# Minibinder replacements against a rhodanese domain protein

The target is a rhodanese domain protein from Lachnoclostridium phytofermentans.

Target sequence: MYFEGVRLDEISRYIDRKDAIIVDLRKKEDYDKGHIPNAVSVPYTSSEELAEKVRYFKVIILYCYRGNLSMLAARDLSGIQGKVYHICGGIHAYPYRLER

Starting binder sequence: GNLYRRALSHLDLDNPKDLAFAEQVVAKSIKKAKKDGFTAAEILENIDQFARMYYDPNDPYGELFKEDEEVDLDEALEELEEEAQ

Co-folded model of the target and the binder:
């Protein structure tokens, strides 16, 4: 399986789309300390719970700290029609200002 | 070749030292991805992404290079291809 990544400089284009969601899979505590702008906190528990949160979006961007969890989550995510992307390198690689 | 150009674009692959370093980053990233639970087929199809994910340009001799032992890239790739079948 090939994992579809989003470029760091393209993330802002998805922030402005109503049919796209940026999902922070980290613990809520980490999200509160700083997250990608407009990202929604959905701490990863299962693919079924994640699917319910993202089901109706056409574009789904998953991230974690380094990217390994978000790639595993993308692999296991099924039963949705939206396009699933990950952020290669996670929030650790994100060079822009974070939101609190 | 192309494995290095996307993941490590800041290196000069015509320089033998930069090439050897790039090969170690990729080889060690393969081993790390196996430890993280990815299958051989997944690793083989996404090698450049794993190198970008595990390599830290702000700490180039950090986590991946904690162990001194070099990893033979060609051997690691052959093992992946055999495991992926």
């Amino acid at each position: 399986m090939y994992f579809e990544g989003v470029r760091l400089d393209e993330i802002s284009r998805y922030i402005d789309r109503k049919d796209a969601i940026i999902v922070d899979l980290r613990k809520k505590e980490d999200y509160d300390k700083g997250h990608i702008p407009n990202a929604v906190s959905v701490p990863y528990t299962s693919s079924e719970e994640l699917a319910e949160k993202v089901r109706y979006f056409k574009v789904i961007i998953l991230y974690c700290y380094r990217g390994n969890l978000s790639m595993l989550a993308a692999r296991d995510l099924s039963g949705i029609q939206g396009k699933v992307y990950h952020i290669c390198g996670g929030i650790h690689a994100y060079p822009y200002r974070l939101e609190r | 070749g192309n494995l290095y150009r996307r993941a490590l674009s800041h290196l000069d692959l015509d320089n033998p030292k930069d090439l050897a370093f790039a090969e170690q980053v990729v080889a060690k990233s393969i081993k790390k991805a196996k430890k993280d639970g990815f299958t051989a087929a997944e690793i083989l199809e996404n090698i450049d992404q794993f190198a970008r994910m595990y390599y830290d340009p702000n700490d180039p001799y950090g986590e991946l290079f904690k162990e001194d032992e070099e990893v033979d890239l060609d051997e690691a790739l052959e093992e992946l291809e055999e495991e992926a079948q």

All structures and effects on binding described here are computed by a model, and none is measured.

## Mutant 1

The binder's replacements are phenylalanine 38 to tyrosine, glutamate 42 to asparagine and glutamine 49 to histidine. Loop residue Phe38 packs against target Phe3, Asn68, Met71 and Leu72. From helix 2, Glu42 forms a salt bridge with target Arg75, and Gln49 hydrogen-bonds to target His86 and the Phe3 backbone.

Computed binding goes down sharply, so the starting design remains the parent, the best so far. The model cannot place the mutant reliably, perhaps because three interface side chains change at once.

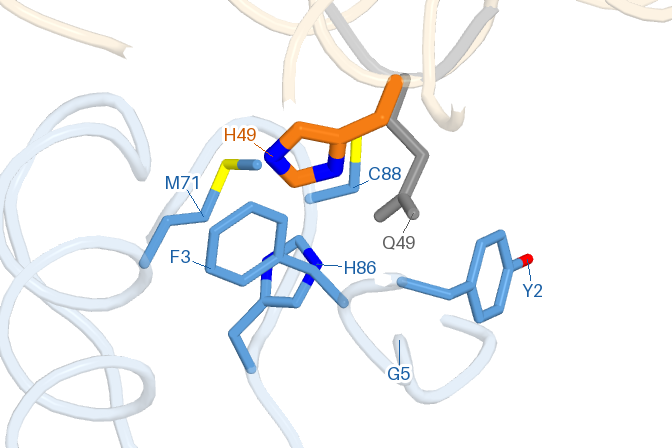
Glutamine 49 to histidine, overlaid on the parent's pose near target Phe3 and His86, with the old side chain gray, the new one orange and target residues blue. Only one of the repeated predictions is pictured each time, with dashes for its possible hydrogen bonds; only those that persist from model to model count as bonds in the text.

## Mutant 2

This mutant changes arginine 6 to glutamate, arginine 52 to methionine and methionine 53 to valine. Loop residue Arg6 has no stable contact. In helix 2, Arg52 touches target Cys88, and Met53 covers target Arg66, Gly67, Asn68 and Met71.

Computed binding goes up, and this becomes the parent. Met52 keeps the Cys88 contact. Val53 leaves Met71, but its backbone and that of binder Tyr55 now hydrogen-bond to target Arg66. A smaller side chain and less positive charge may ease the approach to that arginine.

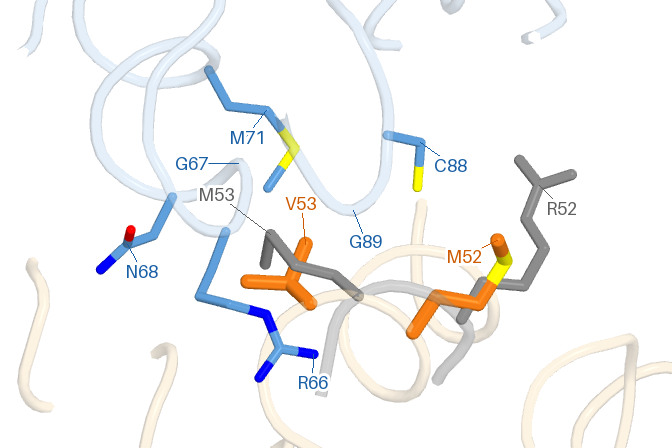
Methionine 53 to valine and arginine 52 to methionine, with target Arg66, Gly67, Asn68 and Cys88.

## Mutant 3

Next come glutamate 23 to glutamine, methionine 52 to alanine and valine 53 to isoleucine. Glu23, in helix 1, has no regular partner, while Met52 meets target Cys88 and Val53 rests on target Arg66 through Asn68.

The mutant is inferior by the score and is dropped. Ala52 only grazes Cys88, and Ile53 reaches target Met71 and Cys88 but leaves Asn68. Target Arg66 gains a salt bridge with binder Asp56 and loses its bond to Tyr55. Ile53 may be a poor substitute for methionine's cover over Cys88.

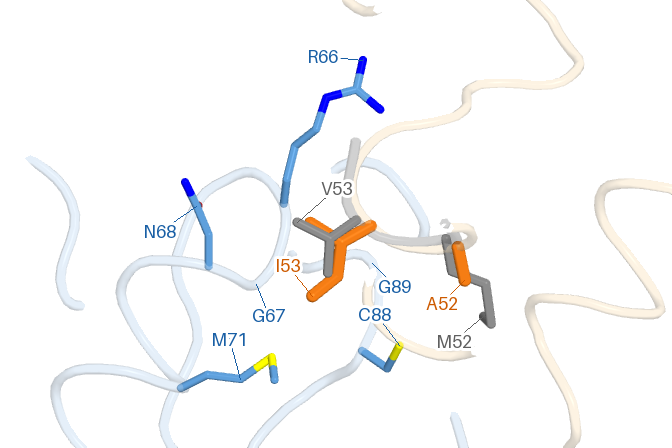
Valine 53 to isoleucine and methionine 52 to alanine, with target Arg66, Met71 and Cys88.

## Mutant 4

Helix 2 takes glutamate 45 to aspartate, methionine 52 to proline and valine 53 to isoleucine. Glu45 hydrogen-bonds to the backbone of target Met1 and Tyr2; Met52 and Val53 lie against target Cys88 and the Arg66 loop, respectively.

A weaker binder is expected, so the parent stays. The shorter Asp45 bonds only to Met1, and both position 52 and binder Gln49 lose their packing on Cys88. Proline, lacking a backbone amide hydrogen, may also strain the helix.

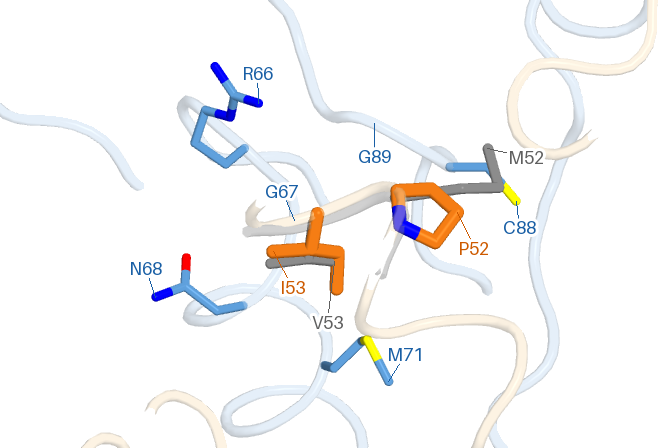
Valine 53 to isoleucine and methionine 52 to proline, with target Arg66, Met71 and Cys88.

## Mutant 5

The replacements are lysine 17 to glutamate, glutamate 45 to tyrosine and alanine 51 to leucine. Only Glu45 consistently touches the target, at Met1 and Tyr2.

By the model this mutant is more likely to bind, and all three are carried forward. Tyr45 trades backbone hydrogen bonds for packing on target Tyr2, plausibly a good aromatic pairing. Binder Glu6 and Asp56 also gain salt bridges with target Arg7 and Arg66, respectively, while binder Tyr54 loses packing on target Asn68. No one replacement can take the credit.

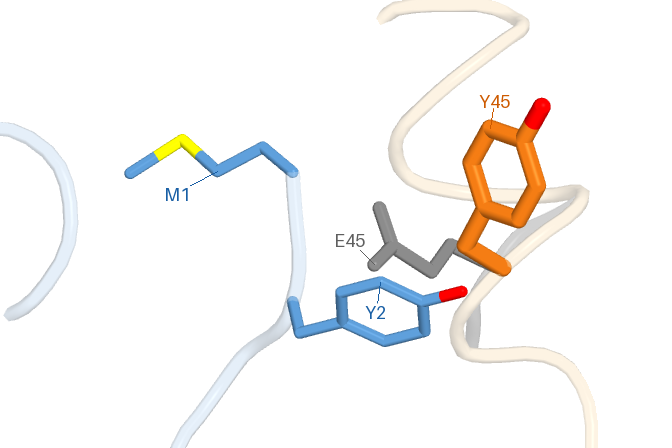
Glutamate 45 to tyrosine, with target Met1 and Tyr2.

## Mutant 6

This one combines glutamate 6 to methionine, phenylalanine 38 to tyrosine and tyrosine 45 to phenylalanine. Their partners on the target are Arg7 for Glu6, the hydrophobic Phe3, Met71 and Leu72 for Phe38, and Tyr2 for Tyr45.

The combination is computed to be highly unfavorable and is discarded. Its position on the target is uncertain. Met6 cannot form a salt bridge, and Tyr38, shared with mutant 1, may push a hydroxyl into a nonpolar patch.

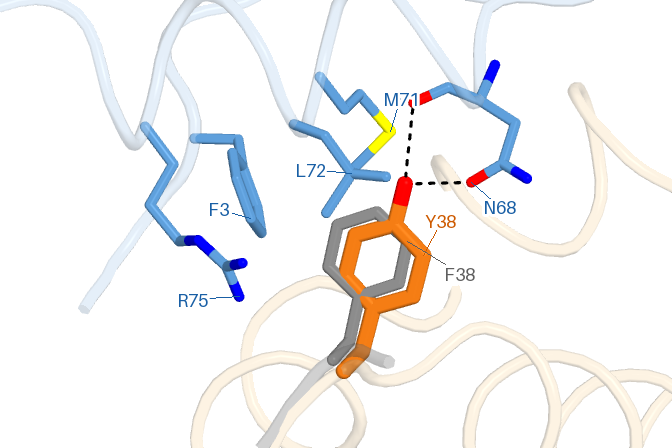
Phenylalanine 38 to tyrosine, with target Phe3, Met71 and Leu72.

## Mutant 7

Helix 2 receives glutamate 42 to aspartate, phenylalanine 50 to histidine and methionine 52 to isoleucine. These residues engage target Arg75, Met71 and Cys88, respectively.

The mutant is far inferior by the score, and the parent stands. No dependable binding arrangement emerges. Aspartate may be too short to reach Arg75, and histidine brings polarity to a hydrophobic contact.

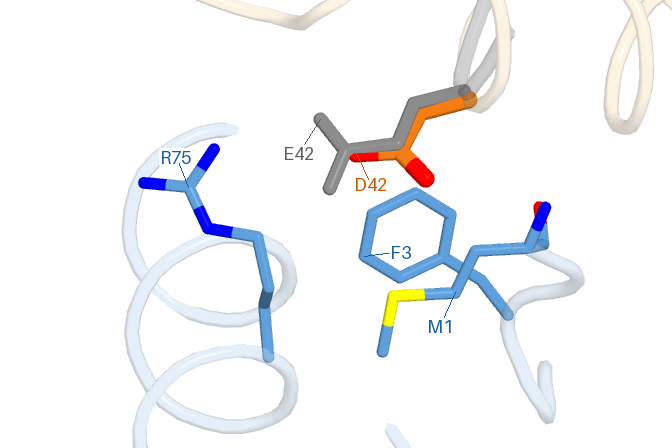
Glutamate 42 to aspartate, overlaid on the parent's pose, with target Met1, Phe3 and Arg75.

## Mutant 8

Here the changes are aspartate 36 to leucine, glutamine 49 to tryptophan and valine 53 to aspartate. Asp36, in helix 1, hydrogen-bonds to target Asn68, Gln49 bridges target Phe3 and His86, and Val53 packs on the target's Arg66 loop.

Binding is much less likely, by the model, and none is kept. With no trustworthy complex, the causes are conjecture: leucine's side chain cannot hydrogen-bond, tryptophan is bulky, and aspartate may bury a charge.

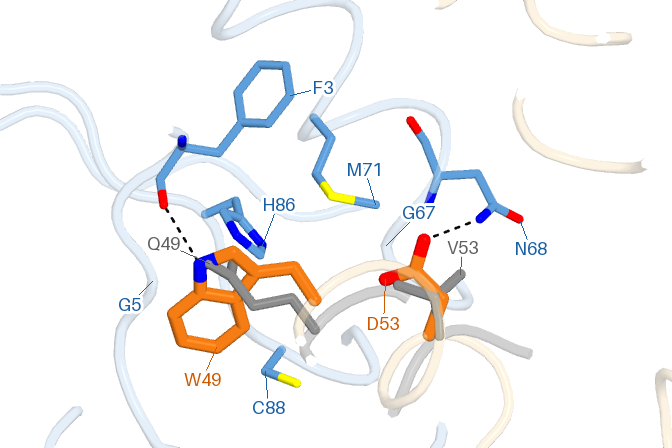
Glutamine 49 to tryptophan and valine 53 to aspartate, with target Phe3, Asn68 and His86.

## Mutant 9

The replacements are asparagine 46 to glutamate, phenylalanine 50 to isoleucine and aspartate 56 to tyrosine. Asn46, in helix 2, hydrogen-bonds to the backbone of target Met1 and Phe3. Phe50 touches target Met71, and loop residue Asp56 pairs with target Arg66 and His92.

Computed binding falls steeply, leaving the parent in place. The model settles on no clear placement. Glutamate cannot donate hydrogen bonds as asparagine's amide does, and Tyr56 gives up the negative charge, so either could contribute.

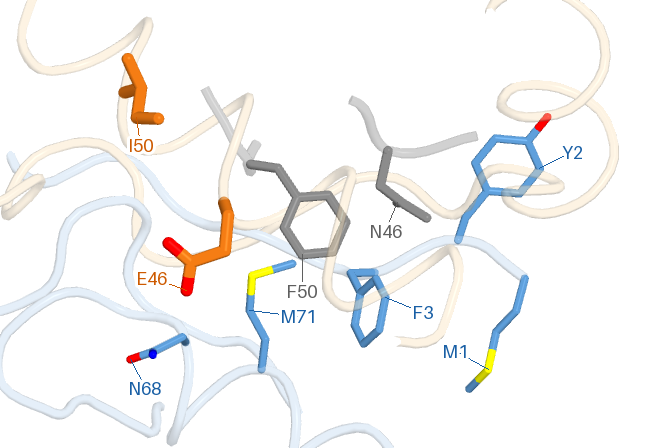
Asparagine 46 to glutamate and phenylalanine 50 to isoleucine, overlaid on the parent's pose near target Met1, Phe3 and Met71.

## Mutant 10

This mutant carries aspartate 36 to valine, phenylalanine 38 to valine and glutamate 42 to aspartate. On the target, Asp36 bonds to Asn68, Phe38 covers Phe3, Met71 and Leu72, and Glu42 pairs with Arg75.

It is expected to be a much weaker binder and is set aside. No credible complex is predicted. Valine probably underfills the hydrophobic patch, while both neighboring polar contacts are put at risk.

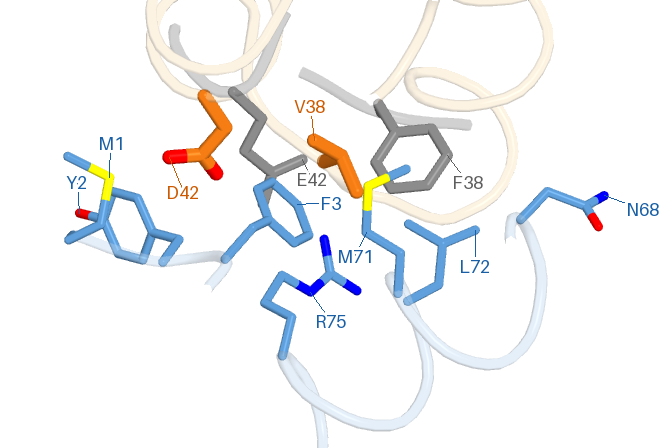
Phenylalanine 38 to valine and glutamate 42 to aspartate, with target Phe3, Met71, Leu72 and Arg75.

## Mutant 11

The changes are histidine 10 to aspartate in a loop, phenylalanine 50 to isoleucine, and aspartate 74 to glutamate in helix 3. Only Phe50 has a lasting contact, with target Met71.

Together they are computed to be favorable, giving a new parent. Ile50 just brushes Met71, binder Phe38 regains packing on target Asn68, and binder Gln49 leaves target Cys88. These shifts do not clearly explain the gain, but tolerance of Ile50 points suspicion in mutant 9 toward Glu46 or Tyr56.

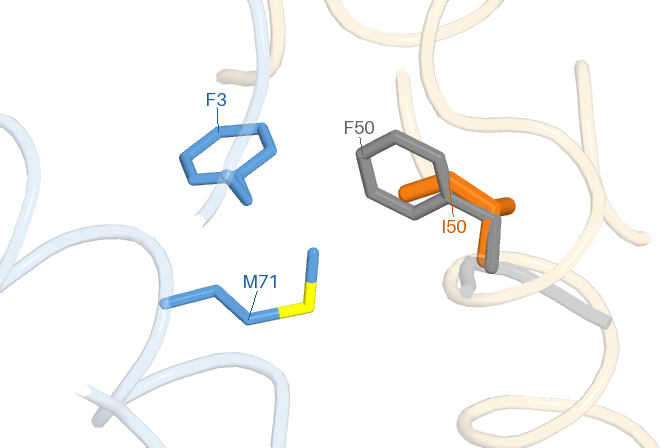
Phenylalanine 50 to isoleucine, with target Phe3 and Met71.

## Mutant 12

Next are aspartate 36 to glutamate, glutamine 49 to glutamate and methionine 52 to alanine. Asp36 bonds to target Asn68, and Gln49 to target His86 and the Phe3 backbone. Met52 now only skims target Arg66, Cys88 and Gly89.

Computed binding goes down, and the parent is retained. Glu36 keeps its bond and the Ala52 backbone bonds to Arg66, but Glu49 holds only His86. The lost Phe3 bond suggests that glutamine's amide acts as a donor.

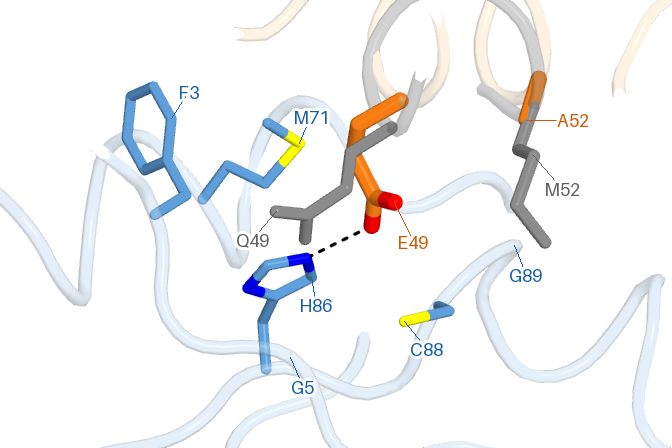
Glutamine 49 to glutamate and methionine 52 to alanine, with target Phe3, His86 and Cys88.

## Mutant 13

This mutant has aspartate 36 to glutamate, tyrosine 54 to isoleucine and tyrosine 55 to phenylalanine. Asp36 bonds to target Asn68, and both tyrosines, where helix 2 gives way to a loop, lightly touch target Arg66.

By the score it is greatly inferior, so it is dropped. Glu36 keeps its bond, the Phe55 backbone bonds to Arg66, and binder Val53 reaches target Met71. However, binder Asp56 loses its hydrogen bond and packing with target His92, possibly because the tyrosines help position that loop.

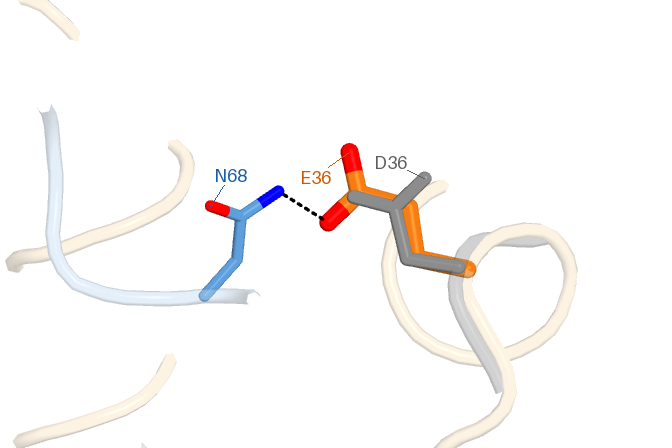
Aspartate 36 to glutamate, with target Asn68.

## Mutant 14

The replacements are aspartate 36 to glutamate, tyrosine 45 to glutamate and valine 53 to methionine. The outgoing residues contact target Asn68, Tyr2 and the Arg66 loop, respectively.

A far weaker binder is expected, and the parent stays. Glu36 still bonds to Asn68, but Glu45 contacts target Met1 instead of Tyr2. Met53 trades Arg66 for target Met71, and binder Asp56 loses its Arg66 salt bridge and its packing on target His92. The longer methionine may dislodge this end of helix 2.

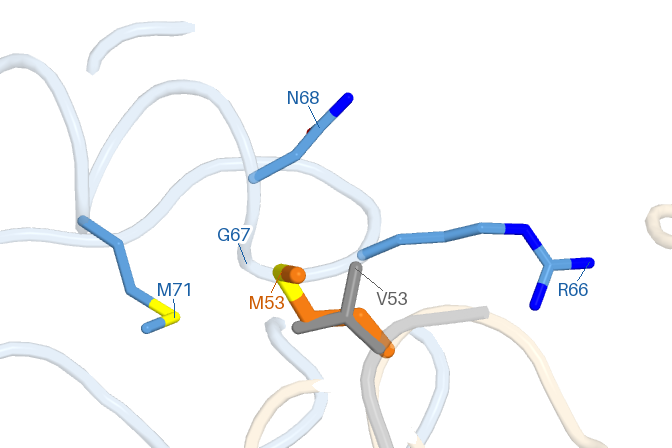
Valine 53 to methionine, with target Arg66, Gly67, Asn68 and Met71.

## Mutant 15

The sole replacement is isoleucine 47 to methionine, at a helix 2 position with no persistent target contact.

Computed binding rises, and the mutant becomes the parent. Met47 has no stable target contact either, and binder Asp56 even loses its salt bridge with target Arg66. The contacts do not explain the gain; better packing within the binder is one possibility.

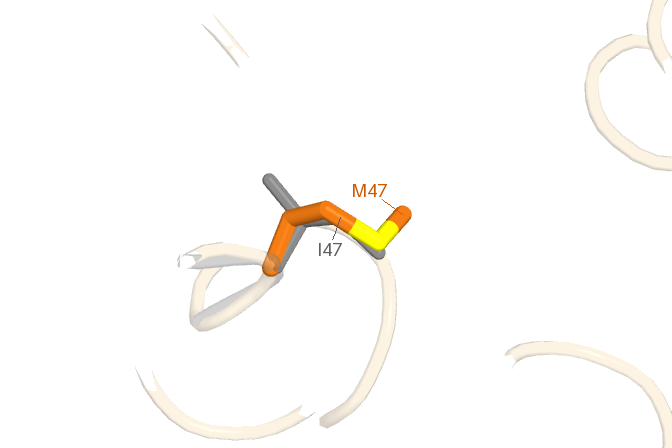
Isoleucine 47 to methionine, with no target residue near enough to draw.

## Mutant 16

The sole replacement is phenylalanine 21 to leucine, at a helix 1 position away from the target.

Computed binding is essentially unchanged, and the parent keeps Phe21. Leu21 is also clear of the interface, although binder Gln49 adds packing on target His86. Either hydrophobic side chain seems adequate here.

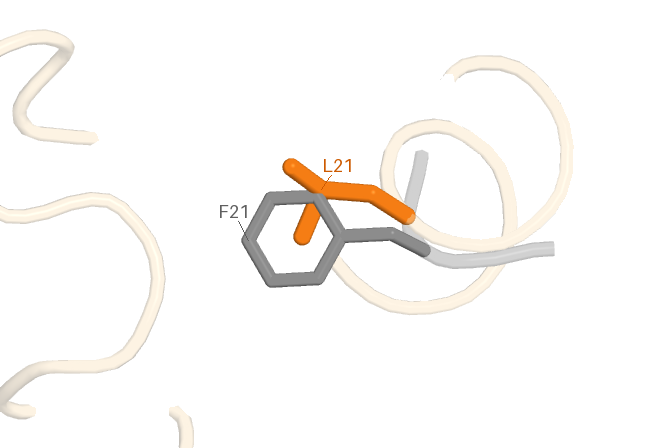
Phenylalanine 21 to leucine, with no target residue near enough to draw.

## Mutant 17

This mutant combines phenylalanine 38 to lysine, glutamate 42 to asparagine and methionine 52 to leucine. Phe38 covers the target's hydrophobic patch, Glu42 pairs with target Arg75, and Met52 contacts target Cys88 and Arg66.

The set is computed to be very unfavorable and is not kept. The model finds no convincing fit. Lysine would place positive charge on a nonpolar surface near Arg75, just as that arginine loses its acidic partner.

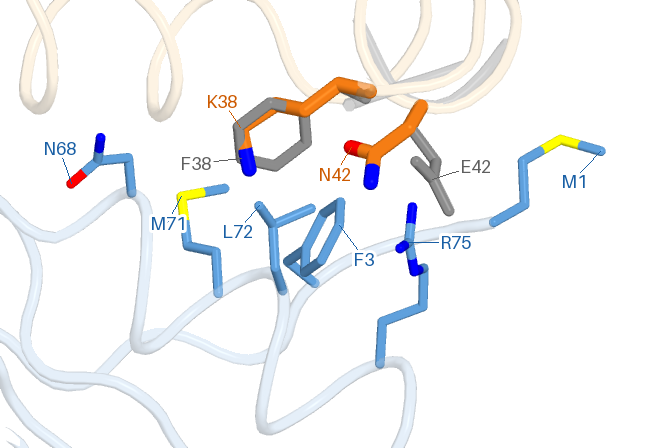
Phenylalanine 38 to lysine and glutamate 42 to asparagine, overlaid on the parent's pose near target Phe3, Leu72 and Arg75.

## Mutant 18

Helix 2 takes asparagine 46 to phenylalanine, glutamine 49 to methionine and valine 53 to glycine. Both amides hydrogen-bond to the backbone of target Phe3, while Val53 packs on target Arg66 through Asn68.

The model makes this mutant far less likely to bind, so the parent stands. Its placement is unresolved. Nonpolar side chains cannot replace the amide bonds, and glycine probably removes packing and loosens the helix.

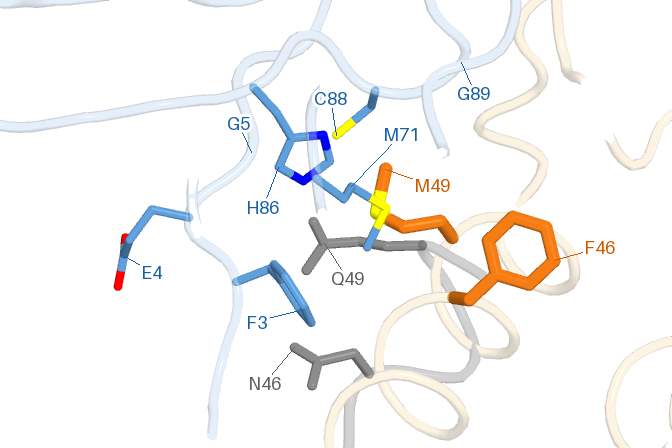
Glutamine 49 to methionine and asparagine 46 to phenylalanine, overlaid on the parent's pose near target Phe3 and His86.

## Mutant 19

The changes are glutamate 6 to asparagine, tyrosine 45 to glutamate and valine 53 to methionine. The outgoing residues engage target Arg7, Tyr2 and the Arg66 loop, respectively.

Computed binding drops greatly, and the mutant is discarded. Asn6 only grazes Arg7, Glu45 packs on target Met1, and Met53 shifts toward target Met71 while keeping its backbone bond to Arg66. As in mutant 14, restoring the starting residues at 45 and 53 appears costly, though their effects cannot be separated.

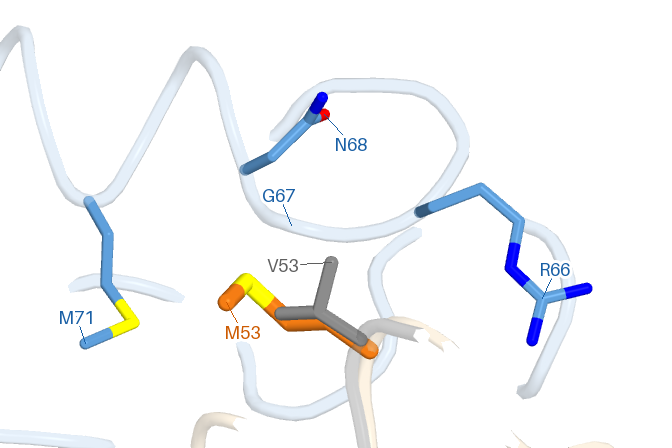
Valine 53 to methionine, with target Arg66, Gly67, Asn68 and Met71.

## What the predictions favor

The best design is mutant 15, which carries the replacements of mutants 2, 5 and 11 plus Met47. It has a confidently modelled interface and is expected to be a far stronger binder than the starting design.

Final binder sequence: GNLYREALSDLDLDNPEDLAFAEQVVAKSIKKAKKDGFTAAEILYNMDQILMVYYDPNDPYGELFKEDEEVDLEEALEELEEEAQ

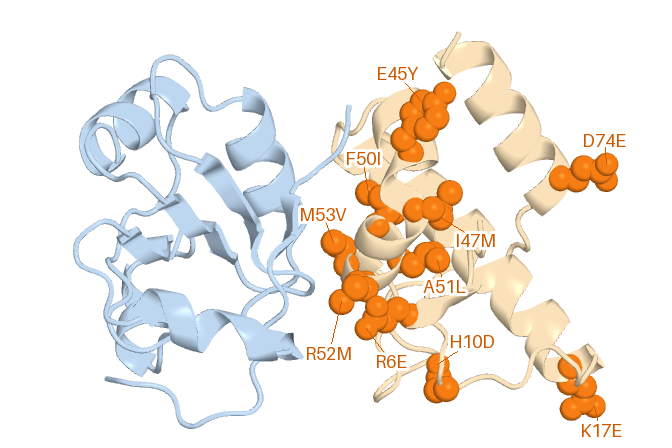
The final complex, with the target pale blue, the binder pale orange and side chains that differ from the start as orange spheres.

Most replacements come in groups, so preferences at single positions are inferences. The predictions favor phenylalanine at binder position 38 against target Phe3, Met71 and Leu72, flanked by Asp36 bonding to target Asn68 and a full-length Glu42 reaching target Arg75. The backbone at the target's N-terminus suits the amides of binder Asn46 and Gln49, with Gln49 also holding target His86 and Tyr45 packing on target Tyr2.

At the end of helix 2, the model favors binder Met52 over target Cys88 and a compact Val53, with the backbones of 52, 53 and 55 bonding to target Arg66. Acidic side chains suit binder positions 6 and 56, opposite target Arg7 and His92. Methionine at 47, though outside the interface, is the only individually demonstrated gain in computed binding.

The predictions argue against polar or small side chains at binder position 38, shortening Glu42, removing either amide, replacing Tyr54 and Tyr55 together, and putting anything larger than valine, a charge or glycine at 53.